# Shaping a minibinder against an anti-sigma factor antagonist

Target, an anti-sigma factor antagonist from Cyanobacteriota: MPGFDKVSPLRIDREIGQHCQIFRLSGIFDVFSVPTFCRVLEKSVEENPRNSILDFTDVDLIDSSSFGVLVDLCKKIQKNGGTLQIVGSPRVARVIQCLRLEQFLSLQPSVDAALRNLEKS

Starting binder, 68 residues: SFWLKMAELMEALANNPEAFDELKKLLEEFAKNEPGYDPKKIKKLIEAVEKKDLAAVRKEYAKVFPPQ

Predicted complex (target, then binder):
Amino acid sequence: MPGFDKVSPLRIDREIGQHCQIFRLSGIFDVFSVPTFCRVLEKSVEENPRNSILDFTDVDLIDSSSFGVLVDLCKKIQKNGGTLQIVGSPRVARVIQCLRLEQFLSLQPSVDAALRNLEKS
Amino acid sequence: SFWLKMAELMEALANNPEAFDELKKLLEEFAKNEPGYDPKKIKKLIEAVEKKDLAAVRKEYAKVFPPQ
Repeated sequence: MPGFDKVSPLRIDREIGQHCQIFRLSGIFDVFSVPTFCRVLEKSVEENPRNSILDFTDVDLIDSSSFGVLVDLCKKIQKNGGTLQIVGSPRVARVIQCLRLEQFLSLQPSVDAALRNLEKS
Repeated sequence: SFWLKMAELMEALANNPEAFDELKKLLEEFAKNEPGYDPKKIKKLIEAVEKKDLAAVRKEYAKVFPPQ
């Protein structure tokens, strides 16, 4: 279908492991796509491992309200005994720091680093 | 929580006209309690919600909560 090659708002590629799940995100993470993602994640942690790694490396845009949703989601997952770690580009890391959200969001430089962090009990 | 509820209502606007009224109420409460946001921008967003104009809501939303 040549003429329909536009970037979609959000794509989610999920990998379910023994002790965690990895959600590889791409496209746009905004108020219109975030609720669908939240439902996918919440259902997934009910049926699978409760430790989640969200990889934002290929996400093109995140609007400012979506960071607030991530904090809300993190608190909700922690209440149910799980964890949520964020993997992002240097740009995403700087935004989290500027918004002073690092005390609410576990930011990791890579998926490998996030996996090693889970192994530390 | 406010952020998740706002996101759910914004998503619902395409298929649920009652979501506009709920979003208006939420944004009016937000405007009273959040002095760090530009009240002129919030007012324009609320006006778009009152008109039930989804395209205008999306446009004005991005001005209040810009991409990062």

The site combines a largely nonpolar patch, formed by target V31, F32, P35 and C38, with a neighboring stretch from target I62 to D72. The binder's first and fourth helices lie across this surface, and its C-terminal tail reaches toward target R91 and V95.

Every structure and outcome here is a computer prediction, with no experimental confirmation. Each round is compared with the reference, the best design so far, which is initially the starting binder. Swaps are always in the binder.

## The first helix and its neighbors

Round 1. What does E to V at position 11, in the first helix, do?

Result: Computed binding goes down. E11 rests on target P35, hydrogen-bonds to T36 and forms a salt bridge with R39. Valine cannot make those polar links, and the variant has no reliable placement on the target.

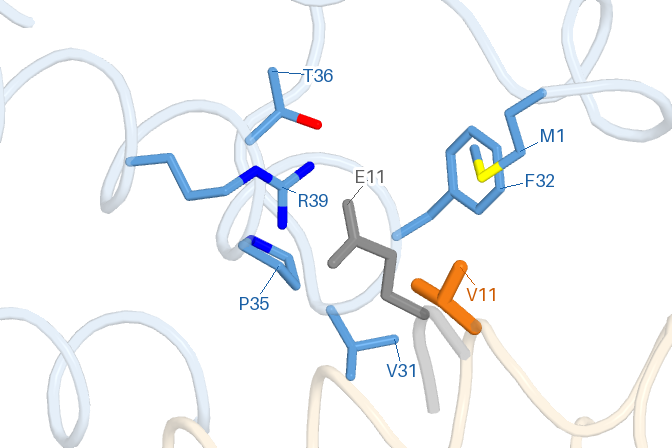
E to V at position 11 near target P35, T36 and R39, with the old side chain gray, the new one orange and target residues blue. Here and below, any dashes link polar atoms that lie close in one sampled model; the text goes by what most predictions agree on, which may be fewer bonds.

Round 2. How does A to F at position 7 fare?

Result: The calculation disfavors it. A7 sits against target P35, and with phenylalanine no dependable complex emerges. The ring probably needs more room than this part of the helix has.

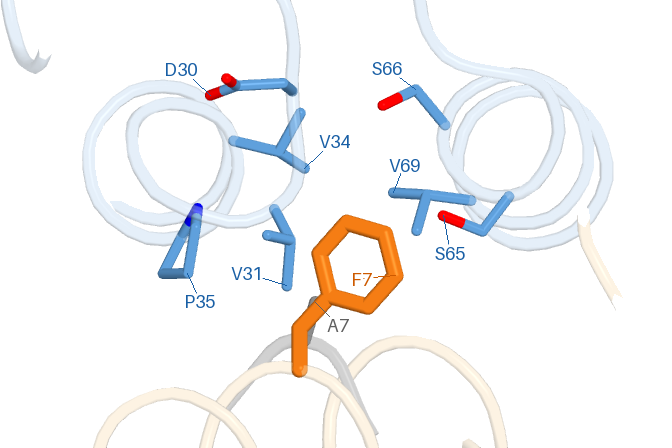
A to F at position 7, beside target V31, V34 and P35.

Round 3. What about L to I at position 4 with Y to K at position 61, in the fourth helix?

Result: The pair is expected to reduce affinity. L4 leans on target C38, while Y61 covers target V31 and hydrogen-bonds to D63 and S65. Isoleucine branches closer to the backbone and lysine has no ring, so either could disturb the fit. The variant's position is uncertain.

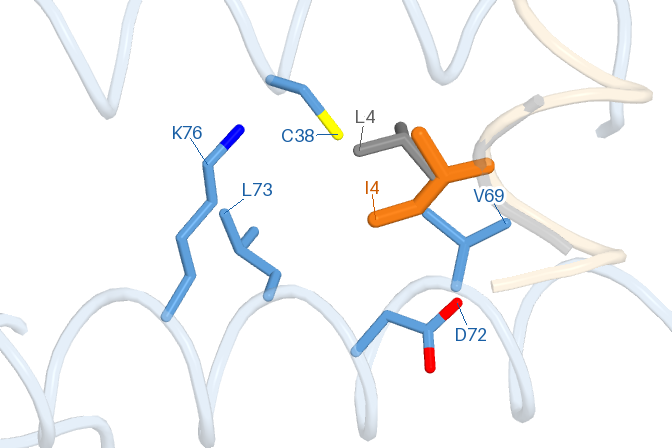
L to I at position 4, overlaid on the earlier pose near target C38 and D72.

Round 4. What follows from L to N at position 4 and E to R at position 11?

Result: The variant is inferior by the score. It has no clear docking position. Asparagine offers target C38 less nonpolar surface, and arginine would put a positive charge where E11 pairs with target R39. Either may contribute.

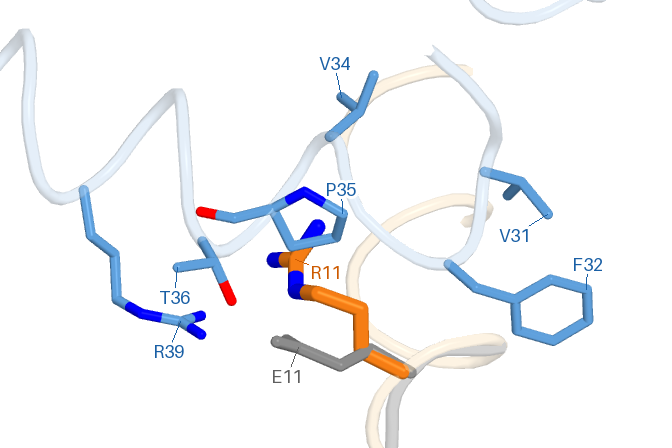
E to R at position 11, overlaid on the earlier pose near target T36 and R39.

## Both ends of the binder

Round 5. How do M to Y at position 10 and Q to N at position 68 compare?

Result: Together they are computed to be unfavorable. M10 lies on target V31 and F32, and the tail's Q68 reaches target F67 and V95. Tyrosine may be too bulky or asparagine too short, but the complex is too uncertain to tell.

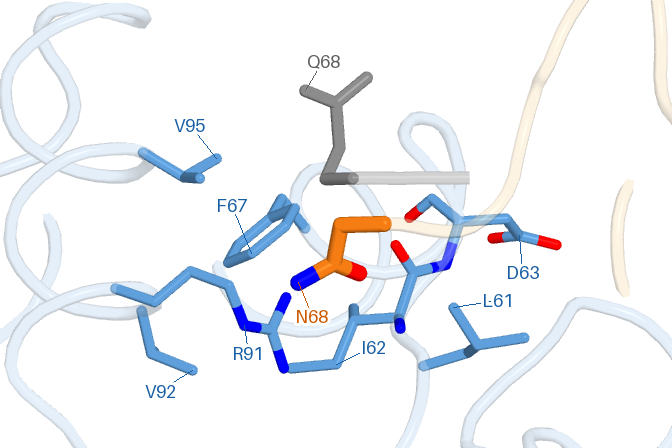
Q to N at position 68, overlaid on the earlier pose near target I62, F67 and V95.

Round 6. What happens with S to T at position 1, A to V at position 7 and F to L at position 65?

Result: Computed binding drops. The original residues meet target D72, P35 and S65, respectively, and the variant finds no trustworthy placement. Crowding at position 7 would fit round 2, though the other swaps may matter too.

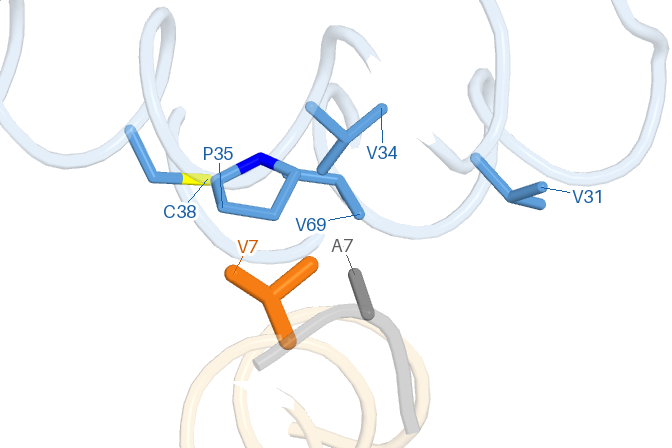
A to V at position 7, near target V31, V34 and P35.

Round 7. What comes of M to L at position 6, Y to H at position 61 and K to E at position 63?

Result: This set is disfavored by the calculation. M6 only grazes the target and K63 makes no lasting contact, whereas Y61 hydrogen-bonds to target D63 and S65. With no reliable model of the variant, the cause remains open.

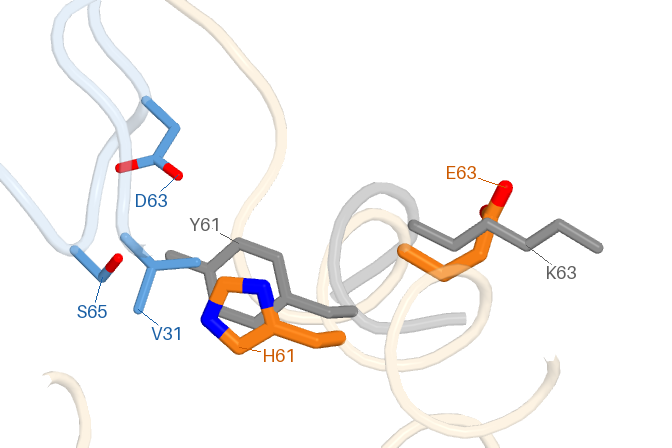
Y to H at position 61 and K to E at position 63, with target V31, D63 and S65.

Round 8. What if E to V at position 11 is paired with Q to F at position 68?

Result: Computed binding goes up, and both swaps enter the reference. F68 keeps glutamine's backbone hydrogen bonds to target I62 and R91 and its contact with F67 and V95, while adding packing against I62, D63 and L99. V11 gives up glutamate's polar links and rests on target F32 and P35. A7 now also meets target V31 and V34, while Y61 loses its bond to target D63.

This variant differs from round 1 only at position 68, so phenylalanine makes the difference, probably by filling a hydrophobic hollow better than glutamine. Whether valine helps alongside it is unresolved.

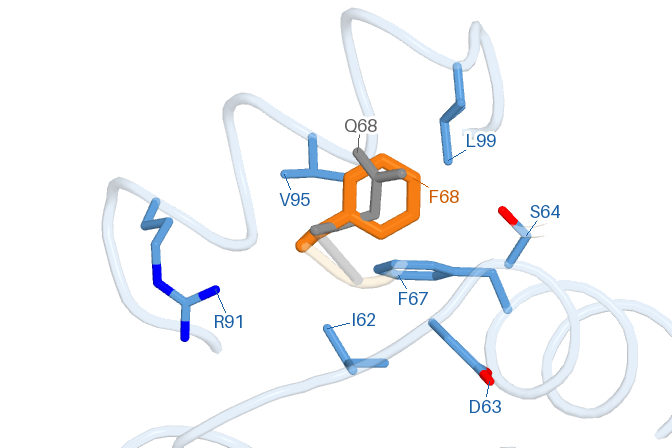
Q to F at position 68, among target I62, F67, V95 and L99.

Round 9. How does the reference take W to T at position 3, A to V at position 7 and Y to W at position 61?

Result: The variant is far inferior by the score. Its placement is unreliable. Threonine removes the broad ring lying over target S65 and G68, while the other swaps add bulk beside target V31. Both lost coverage and crowding are plausible.

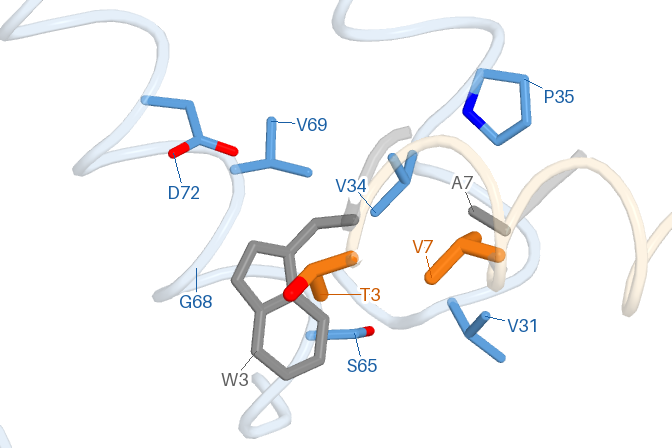
A to V at position 7 and W to T at position 3, overlaid on the earlier pose near target V31, P35 and G68.

## The fourth helix and the tail

Round 10. What is the effect of R to K at position 58, Y to K at position 61 and F to Y at position 68?

Result: These swaps are expected to reduce affinity sharply. No convincing complex forms. Lysines may cover target F32 and V31 less well than R58 and Y61 do, and tyrosine would bring a hydroxyl into the oily surroundings of target V95 and L99.

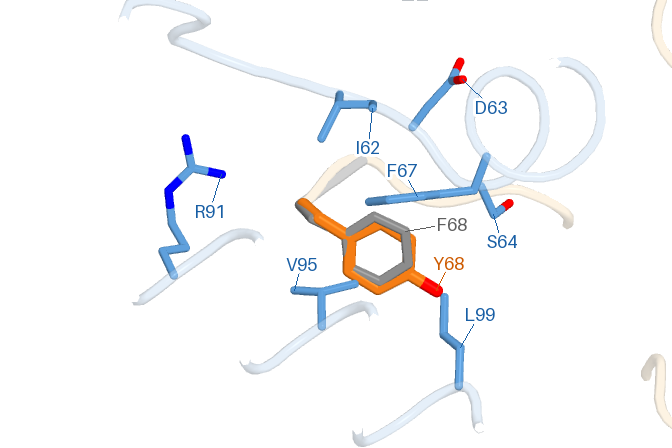
F to Y at position 68, near target F67, V95 and L99.

Round 11. And R to H at position 58 with Y to H at position 61?

Result: The calculation favors the pair, which carries forward. H58 takes over the contact with target F32, and H61 that with target V31. Binder M10 regains target F32, and binder F65 settles against target S65. Compact rings may let the surfaces fit more closely, though neither swap is isolated. H61 also appears in round 7 with the opposite outcome, so context matters.

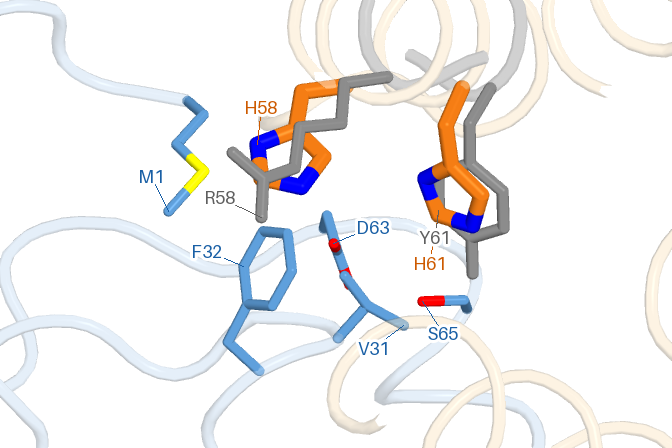
Y to H at position 61 and R to H at position 58, beside target V31 and F32.

Round 12. What do K to L at position 41, V to A at position 49 and P to Q at position 67 do?

Result: The trio is computed to be favorable and joins the reference. Positions 41 and 49, in the third helix, stay clear of the target. P67 touches target L61, whereas Q67 lies against target D63, and binder F68 loses contact with target F67. These shifts do not clearly explain the gain.

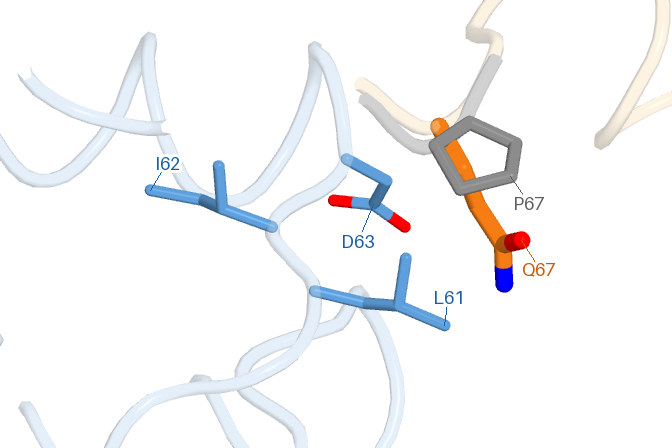
P to Q at position 67, alongside target L61, I62 and D63.

## Along the first helix

Round 13. How do M to L at position 6 and A to S at position 7 fare?

Result: Computed binding falls steeply. Position 6 still only brushes target S65. S7 keeps alanine's contacts with target V31, V34 and P35 and adds a hydrogen bond to the V31 backbone. That bond may not repay the cost of burying a hydroxyl among nonpolar groups, although L6 could also be responsible.

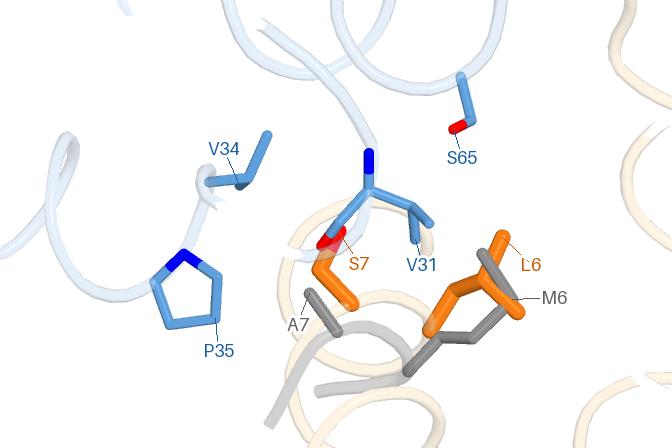
A to S at position 7 and M to L at position 6, with target V31, V34, P35 and S65.

Round 14. What about S to L at position 1 and L to K at position 4?

Result: The calculation strongly disfavors them. K4 still touches target C38 and gains a salt bridge with target E42. However, L1 loses serine's hydrogen bond to target D72, A7 slips off target P35, and F68 leaves target D63. An exposed salt bridge, competing with water, may be poor compensation.

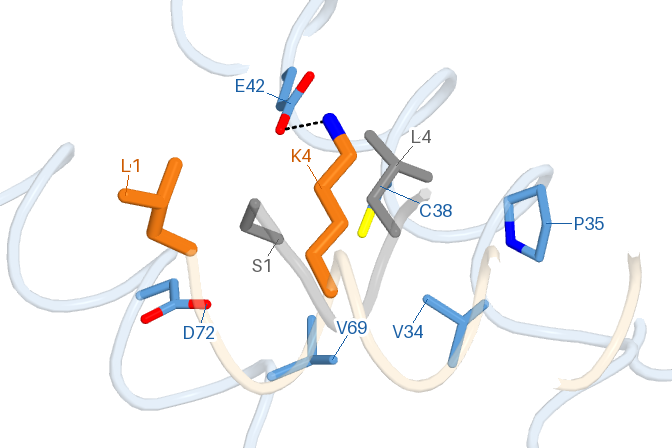
L to K at position 4 and S to L at position 1, near target C38, E42 and D72.

Round 15. What follows from A to Y at position 7 and V to L at position 64?

Result: This variant is much inferior by the score. It cannot be placed with confidence. Binder V64 only skims target S64, but A7 nestles against target V31, V34 and P35. Crowding by tyrosine is the likelier cause, given round 2.

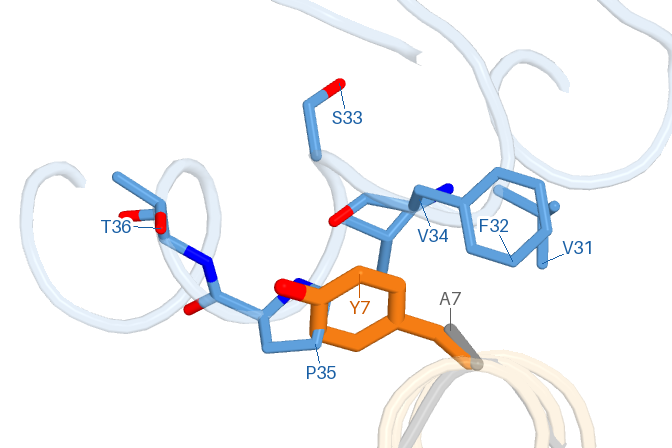
A to Y at position 7, overlaid on the earlier pose near target V31, V34 and P35.

## The C-terminal tail

Round 16. What happens with P to R at position 66 and F to L at position 68?

Result: They are computed to be highly unfavorable. R66 rests on target L61, and proline's backbone hydrogen bond with target S64 passes to binder F65. L68 keeps the backbone bond to target I62 and touches V95, but loses the R91 bond and the packing on I62, D63 and S64. Leucine may underfill the hollow, or removing proline may loosen the tail.

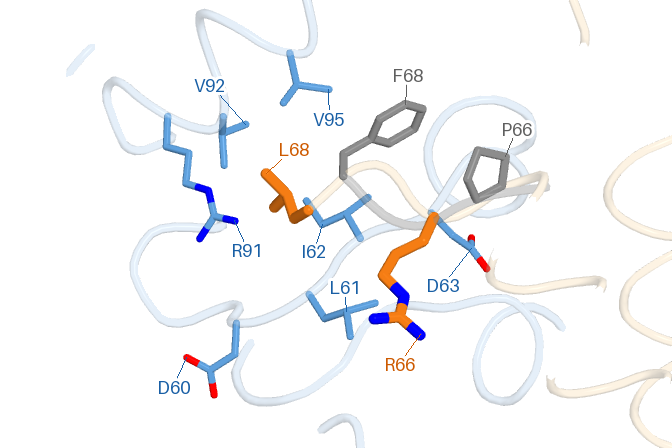
F to L at position 68 and P to R at position 66, near target L61, I62 and V95.

Round 17. How about F to Q at position 65 and F to N at position 68?

Result: A large loss of affinity is expected. The variant has no dependable placement. F65 touches the target only lightly, so replacing the well-packed F68 with a short polar group is the more natural suspect, though it is not isolated.

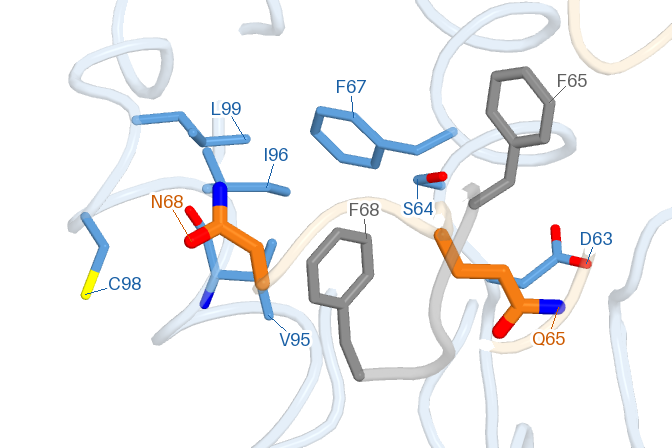
F to N at position 68 and F to Q at position 65, overlaid on the earlier pose near target S64, V95 and L99.

## The first helix around position 11

Round 18. What does A to G at position 12 do?

Result: The swap is expected to enhance affinity, and it is kept. A12 has no stable target contact, and G12 only grazes target D5. Nearby, however, binder V11 gains packing on target D5 and a backbone hydrogen bond with K6, while binder N15 bonds to the backbone of target G3. Glycine usually weakens a helix, but here removing a methyl group may make room for the target's N-terminal loop.

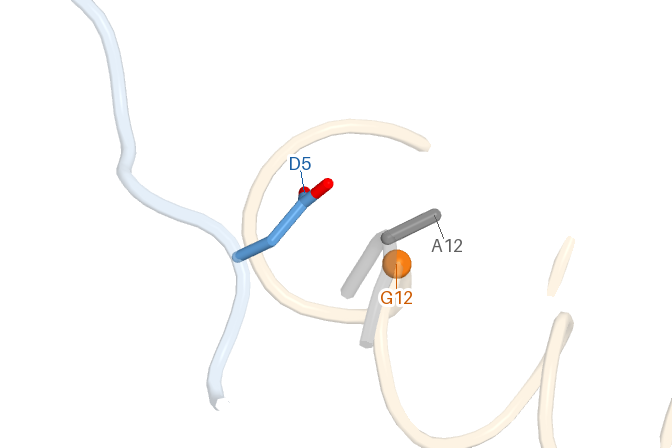
A to G at position 12, next to target D5.

Round 19. What comes of M to L at position 10 and V to R at position 11?

Result: Computed binding goes down markedly. L10 keeps target V31 but loses F32. R11 still covers target F32 and P35 and bonds to the V31 backbone, yet valine's links to target D5 and K6 vanish, as does the N15 bond to target G3. Binder L4 shifts from target C38 to V69 and D72. The helix seems to reseat at the expense of the loop contacts, and either swap could cause this.

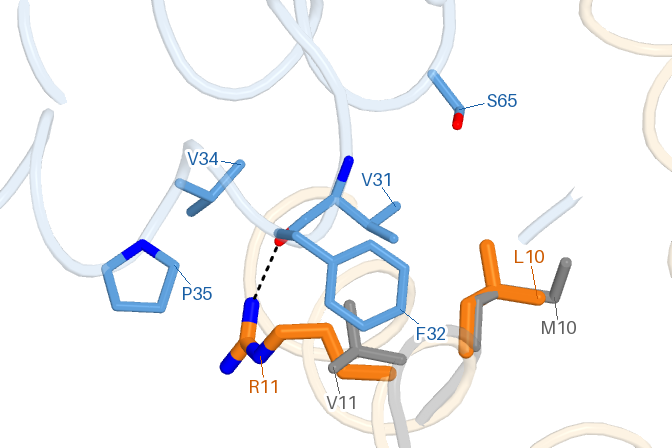
V to R at position 11 and M to L at position 10, with the old binder overlaid on the new pose near target V31, F32 and P35.

## The complete interface

The best design is the reference from round 18, which accumulates the swaps of rounds 8, 11, 12 and 18. It is far superior to the start by the score, and its interface is predicted with confidence.

Its sequence: SFWLKMAELMVGLANNPEAFDELKKLLEEFAKNEPGYDPKLIKKLIEAAEKKDLAAVHKEHAKVFPQF

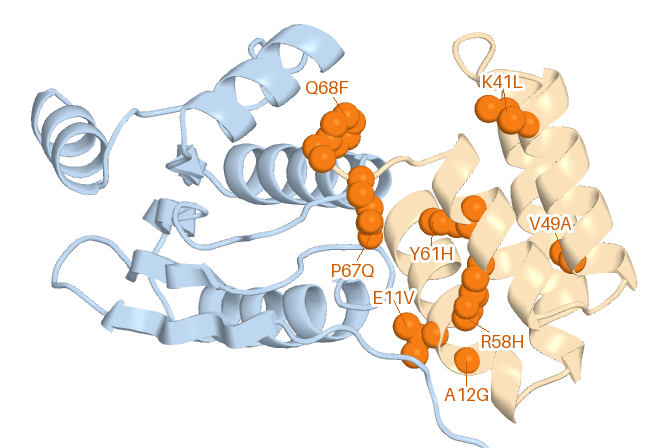
The whole final complex, with the target pale blue, the binder pale orange and side chains that differ from the start as orange spheres.

## What the target wants

At the binder's tail, the predictions favor phenylalanine at position 68, against target I62, V95 and L99, held by backbone hydrogen bonds to target I62 and R91. Binder P66 adds a backbone bond to target S64, and Q67 a hydrogen bond to target D30.

On the first helix, they favor a small nonpolar residue at position 7, facing target V31, V34 and P35. Around it, the binder's S1 bonds to target D72, W3 covers target S65, G68 and V69, L4 meets target C38, and M10 spans target V31 and F32. With F68 present, binder V11, G12 and N15 accommodate the target's N-terminal loop. On the fourth helix, histidines at positions 58 and 61 are favored as a pair over target F32 and V31.

The predictions argue against bulk or polarity at position 7, smaller or more polar residues at position 68, and trading nonpolar packing for an extra hydrogen bond or salt bridge. Most of these cautions come from combined swaps, so they are less certain for any single position.